Mutations in a nanobody designed against D-alanine--poly(phosphoribitol) ligase subunit 2 from Fournierella

Target sequence: MNEAQFEQKVRCLLAEACGSSAALNEGADLLETGLLDSLALITLLAGLEDMGVEIQPTQVERDAFRTADSIAELCKTFARQAGVVV

Starting nanobody, numbered sequentially along the chain: DVQLQESGGGSVQAGGSLTLSCTASGLTFSILFMGWYRQAPGKERELIATILSSGITDYKDSVQGRFIITRDNTGDNTKSTVTLQMNRLKPEDTAVYYCNTYDLRTNRDTWGQGTRVTVSS

All structures and binding outcomes described here came from computational prediction, not from experiment.

1. Incorporating I56->V was predicted to reduce affinity sharply. Binder I56, in CDR2, had rested against target G19, S20 and S21, whereas the mutant could not be placed reliably on the target. Valine is one carbon shorter and may have failed to reach this small-residue loop. The starting nanobody remained the working design.

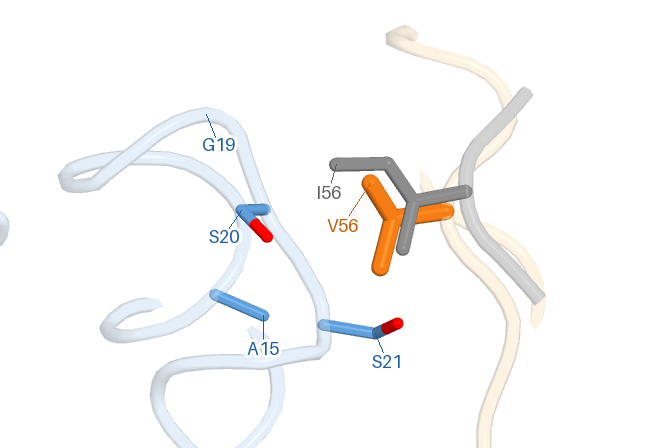
I56->V beside target A15, G19, S20 and S21, with the old side chain gray, the new one orange and target residues blue. These views use one predicted model apiece and draw its polar contacts as dashes; the text follows the consensus of the predictions, so the two can differ.

2. Introducing S54->V greatly lowered the modelled affinity. Binder S54, also in CDR2, had formed a hydrogen bond with target E16. Valine has no hydroxyl to offer a carboxylate, which probably explains why no dependable complex emerged. Serine was retained.

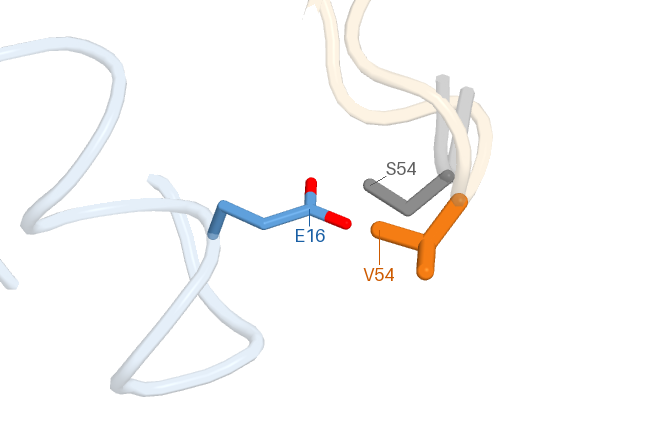
S54->V beside target E16.

3. With F33->S + I56->L, predicted binding deteriorated severely against the working design. Binder F33, in CDR1, had lain against target K9 and C12. Serine removed that aromatic surface, while leucine moved the branch point of the side chain facing target G19 to S21. Either could have left the binding mode unresolved, and neither was kept.

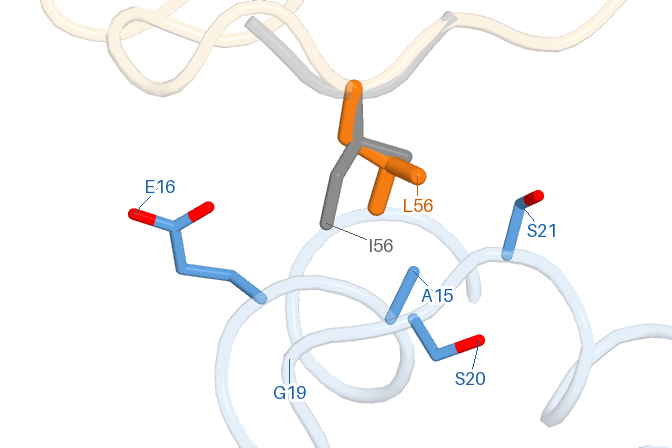
I56->L, overlaid on the earlier pose, with target A15, E16, G19, S20 and S21.

4. The L32->A + L104->S mutant lost much of its predicted affinity. Binder L32 (CDR1) had covered target C12, L13 and E16, and binder L104 (CDR3) had covered target G47 and M51. Shrinking both leucines presumably stripped nonpolar contact from these helical surfaces. The mutant had no credible placement and was discarded.

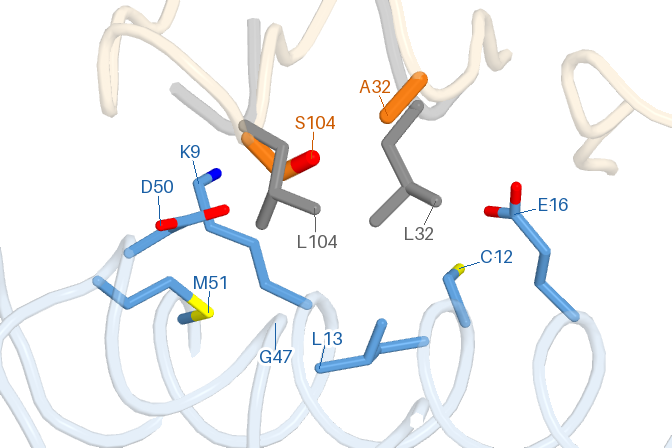
L32->A + L104->S with target K9, C12, L13, E16, G47, D50 and M51.

5. For L32->G + S54->P, computed binding was much weaker than in the working design. Glycine removed the side chain lying across target C12, L13 and E16. Proline removed the hydroxyl facing target E16 and restricted the CDR2 backbone. With no settled complex, the two effects could not be separated, and both mutations were dropped.

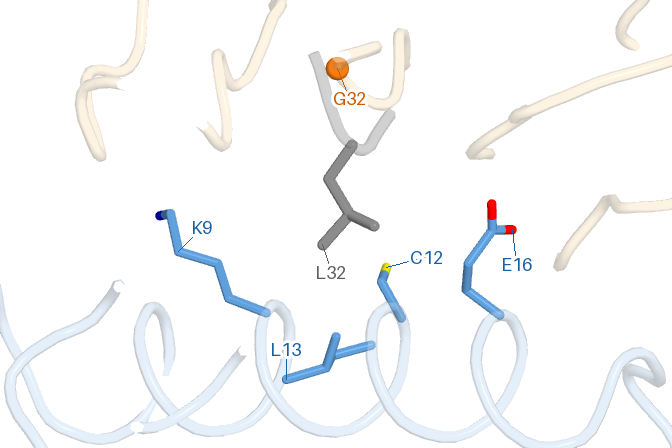
L32->G, overlaid on the earlier pose, with target K9, C12, L13 and E16.

6. Incorporating L52->F + R105->G was expected to reduce affinity drastically. Binder L52 (CDR2) had fitted against target C12, A15 and E16, while binder R105 (CDR3) only grazed target D50. A rigid ring may have crowded the helix, or glycine may have loosened CDR3. No trustworthy arrangement was found, and the working design stood.

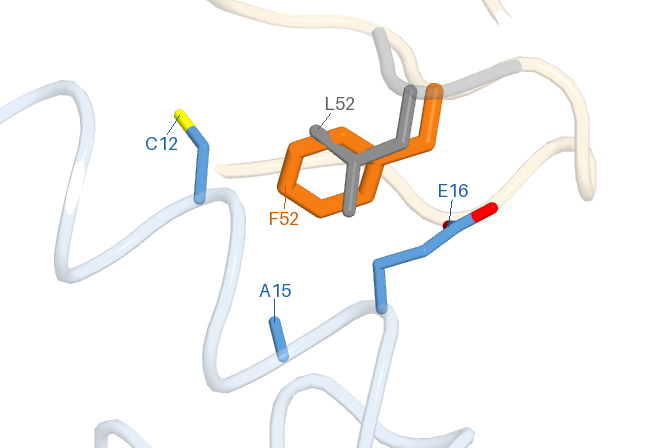
L52->F, overlaid on the earlier pose, with target C12, A15 and E16.

7. Introducing S53->N + T106->N raised the predicted affinity, and this mutant became the working design. Binder S53 (CDR2) had hydrogen-bonded to target E16, yet N53 only brushed that residue. Binder position 106 (CDR3) made no sustained contact before or after. The contacts of the mutated residues therefore did not explain the gain.

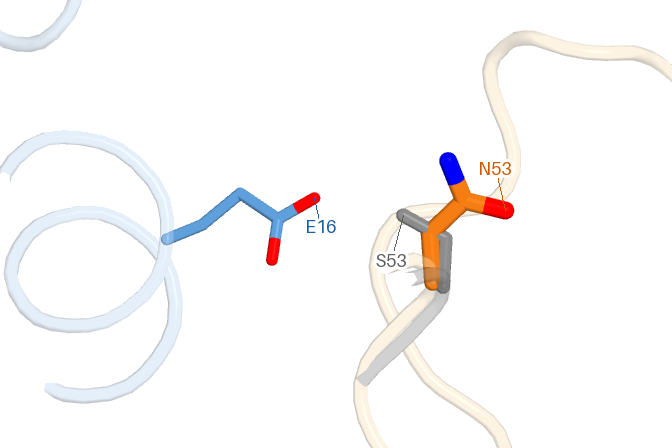
S53->N beside target E16.

8. With S54->W + N107->K, modelled binding fell far below that of the new working design. Binder S54 now engaged target E16 through both backbone and side-chain hydrogen bonding, an arrangement that a bulky indole would probably disrupt. Lysine added length and charge at binder N107, which had lightly touched target M1, D50 and M51. The mutant lacked a reliable pose and was set aside.

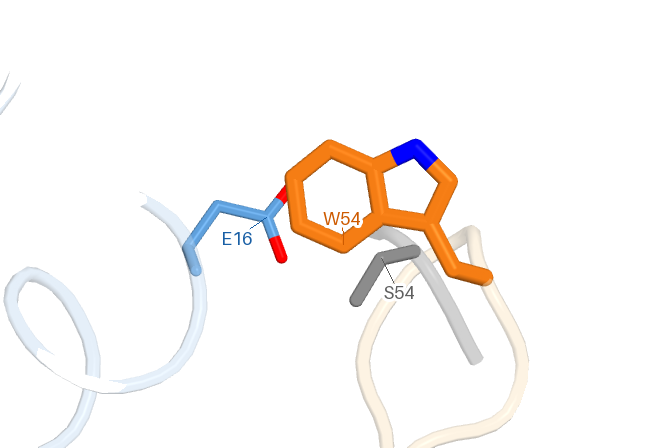
S54->W, overlaid on the earlier pose, with target E16.

9. The L32->I + L104->Q mutant suffered a large loss of predicted affinity. Isoleucine preserved nonpolar character but changed the shape presented to target C12, L13 and E16. Glutamine introduced an amide where binder L104 had met target G47, D50 and M51, perhaps a poor match for a largely nonpolar patch. The complex became uncertain, so both leucines stayed.

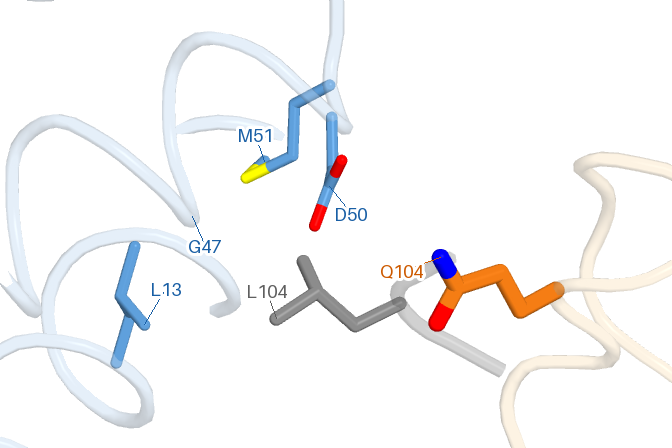
L104->Q, overlaid on the earlier pose, with target L13, G47, D50 and M51.

10. For S54->N, computed binding was greatly weakened. Asparagine can donate hydrogen bonds, yet it yielded no convincing complex in place of the serine bonded to target E16. Together with the valine mutant, this suggested that the site required a small hydroxyl side chain and that polarity alone was insufficient. S54 was kept.

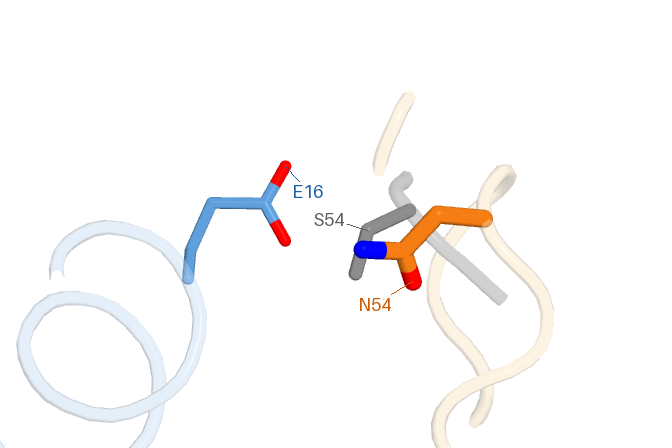
S54->N, overlaid on the earlier pose, with target E16.

11. Incorporating N53->S was predicted to reduce affinity steeply, and it was not adopted. This reversion restored the original serine while leaving binder N106 in place, and the mutant had no well-defined pose. Asparagine at binder position 53 thus mattered in this background despite its marginal contact with target E16, possibly by shaping the turn that presents S54.

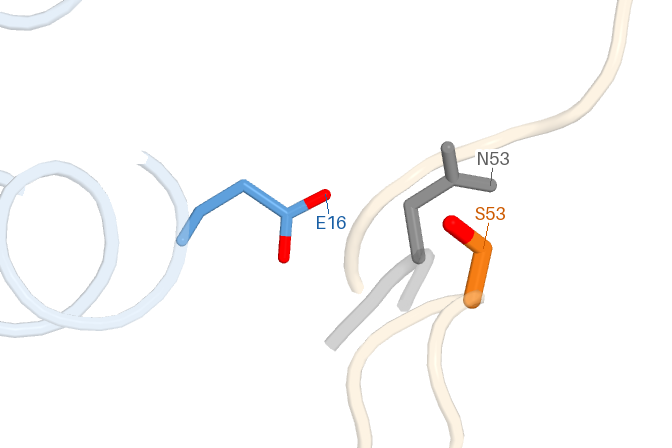
N53->S, overlaid on the earlier pose, with target E16.

12. Introducing N53->Y lowered the expected affinity by a wide margin. A large aromatic ring replaced the amide at the edge of target E16, and the binder could no longer be positioned with confidence. Since both a smaller and a larger residue had fared badly, a specific conformational role for asparagine seemed plausible. N53 remained.

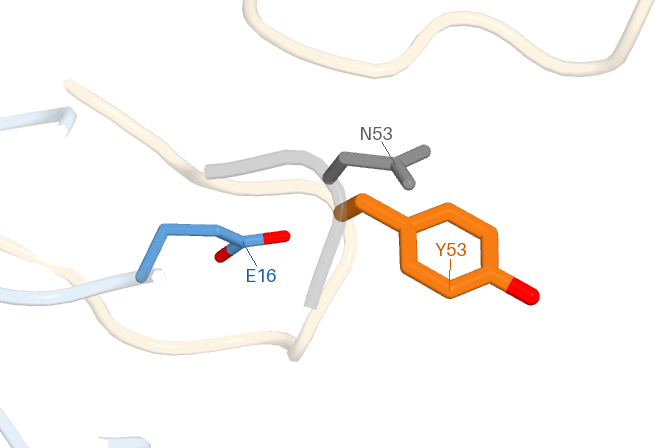
N53->Y, overlaid on the earlier pose, with target E16.

13. With F33->L + L52->N, predicted binding deteriorated markedly. Both binder residues had bordered target C12, with F33 also reaching K9, and L52 reaching A15 and E16. Losing a ring at one position and introducing an amide at the other probably eroded their shared nonpolar contact. No dependable complex formed, and the pair was rejected.

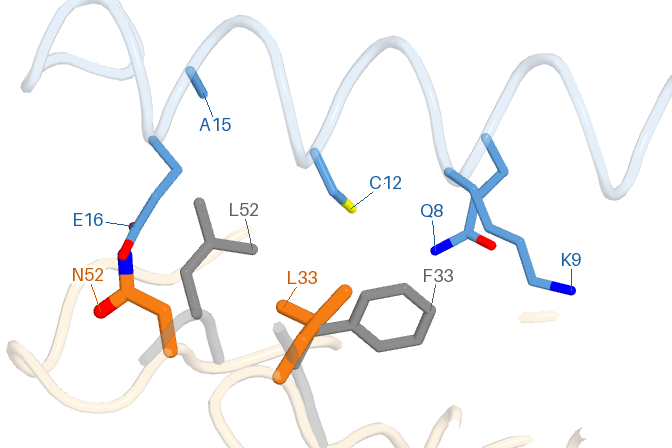
F33->L + L52->N, overlaid on the earlier pose, with target Q8, K9, C12, A15 and E16.

14. The F33->R mutant lost a great deal of modelled affinity and had no reliable placement. Arginine replaced the ring lying on target K9 and C12 with a flexible, positive side chain near a lysine. Repulsion may have contributed, although loss of the ring was the feature common to every mutation tested here. Phenylalanine was retained.

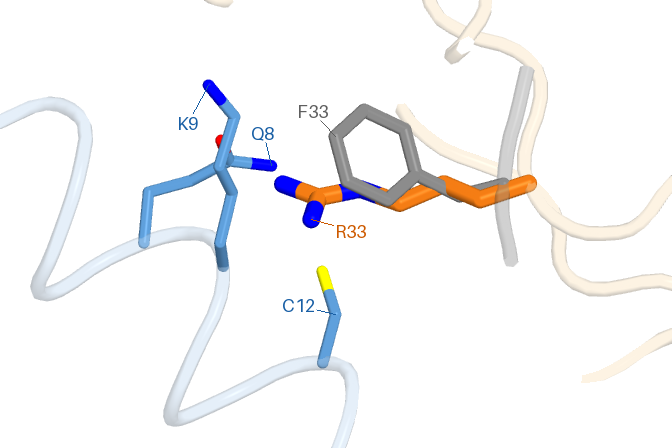
F33->R, overlaid on the earlier pose, with target Q8, K9 and C12.

15. For I56->V + R105->E, computed binding was far weaker than in the working design, and the pose was unresolved. Valine again shortened the side chain facing target G19 to S21, while glutamate placed a negative charge near target D50. Because I56->V alone had been damaging in the starting nanobody, the charge reversal could not be judged separately. Neither was kept.

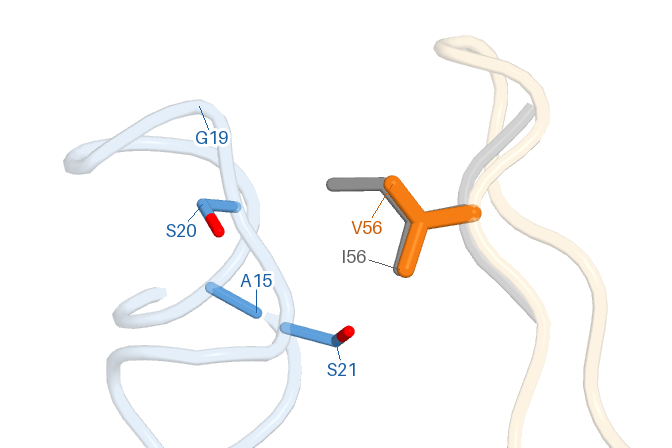
I56->V, overlaid on the earlier pose, with target A15, G19, S20 and S21.

16. Incorporating Y102->Q + R105->G was expected to reduce affinity heavily. Binder Y102, in CDR3, had lain against target K9, and aromatic rings generally suit a lysine's long chain and positive charge. Glutamine gave up that ring, while glycine removed the slight contact with target D50. Either might have caused the loss of a credible pose, and the working design was unchanged.

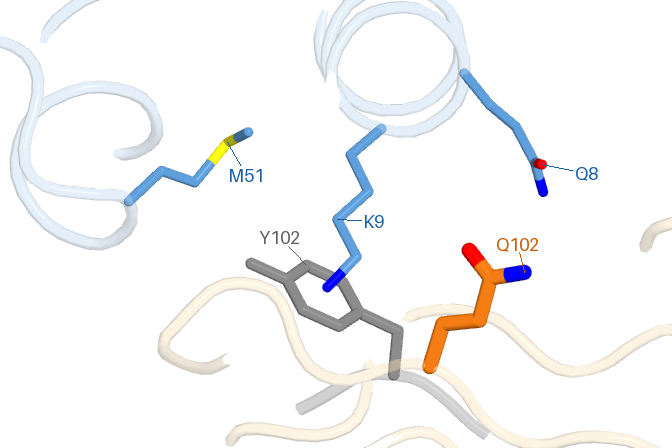
Y102->Q with target Q8, K9 and M51.

17. Introducing T50->Y + Y102->W raised the predicted affinity, and both were carried forward. Binder W102 kept the contact with target K9 and extended it to C12. In CDR2, binder T50 had made no lasting contact, whereas Y50 just reached target L24. Binder L104 also gained target L13, and binder R105 settled against target D50. In exchange, binder F33, L47 and L52 released target K9, Q8 and A15, respectively. Broader aromatic coverage probably helped, but neither mutation was tested alone.

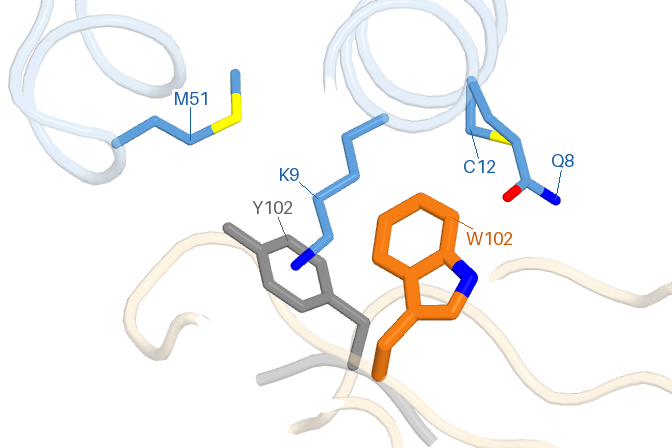
Y102->W with target Q8, K9, C12 and M51.

18. With L104->P, modelled binding improved over the working design, and proline was adopted. Binder P104 contacted target L13, G47 and M51, just as leucine had. Framework residue L47 of the binder regained target Q8, while binder L32 and R105 lost their packing against target C12 and D50, respectively. Proline may have stiffened CDR3 in a suitable conformation while remaining nonpolar, unlike the serine and glutamine tried earlier.

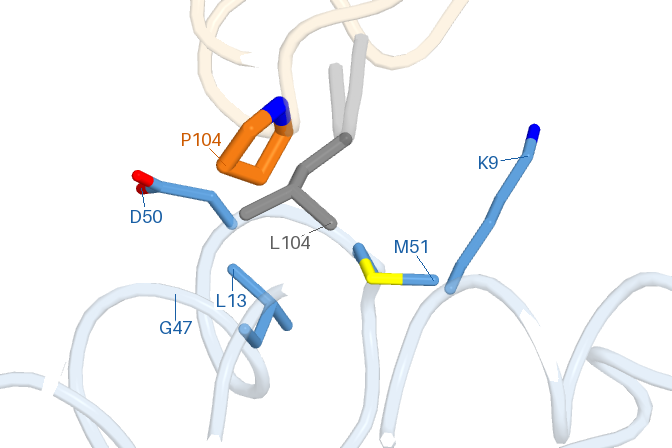
L104->P with target K9, L13, G47, D50 and M51.

The best design overall carried T50->Y + S53->N + Y102->W + L104->P + T106->N. Its predicted binding was far better than that of the starting nanobody, and its interface was modelled with confidence.

Final sequence: DVQLQESGGGSVQAGGSLTLSCTASGLTFSILFMGWYRQAPGKERELIAYILNSGITDYKDSVQGRFIITRDNTGDNTKSTVTLQMNRLKPEDTAVYYCNTWDPRNNRDTWGQGTRVTVSS

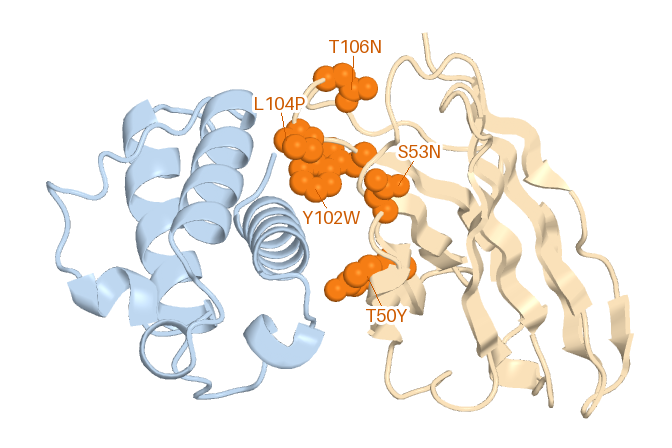
The final complex, with the target pale blue, the binder pale orange and side chains that differ from the start shown as orange spheres.

For this target, the predictions favored nonpolar coverage of the helix bearing C12, flanked by polar anchors. Aromatic side chains at binder positions 33, 50 and 102, together with L52, surrounded target C12, while binder L32 and L47 met target E16 and Q8. Target K9 was matched by the ring of binder W102 and a salt bridge from binder D109, a residue that was never varied. Target E16 called for serine at binder position 54, with asparagine preferred beside it at 53. Isoleucine at binder position 56 suited target A15 and G19 to S21. Proline at binder position 104 suited target L13, G47 and M51, with binder N107 also resting on M51.

The predictions argued against replacing binder S54 or N53, shortening I56, or placing a positive charge at position 33. Less directly, since the evidence came from paired mutations, they also disfavored changing L32 or L52, removing the ring at 102, and placing polar residues at 104.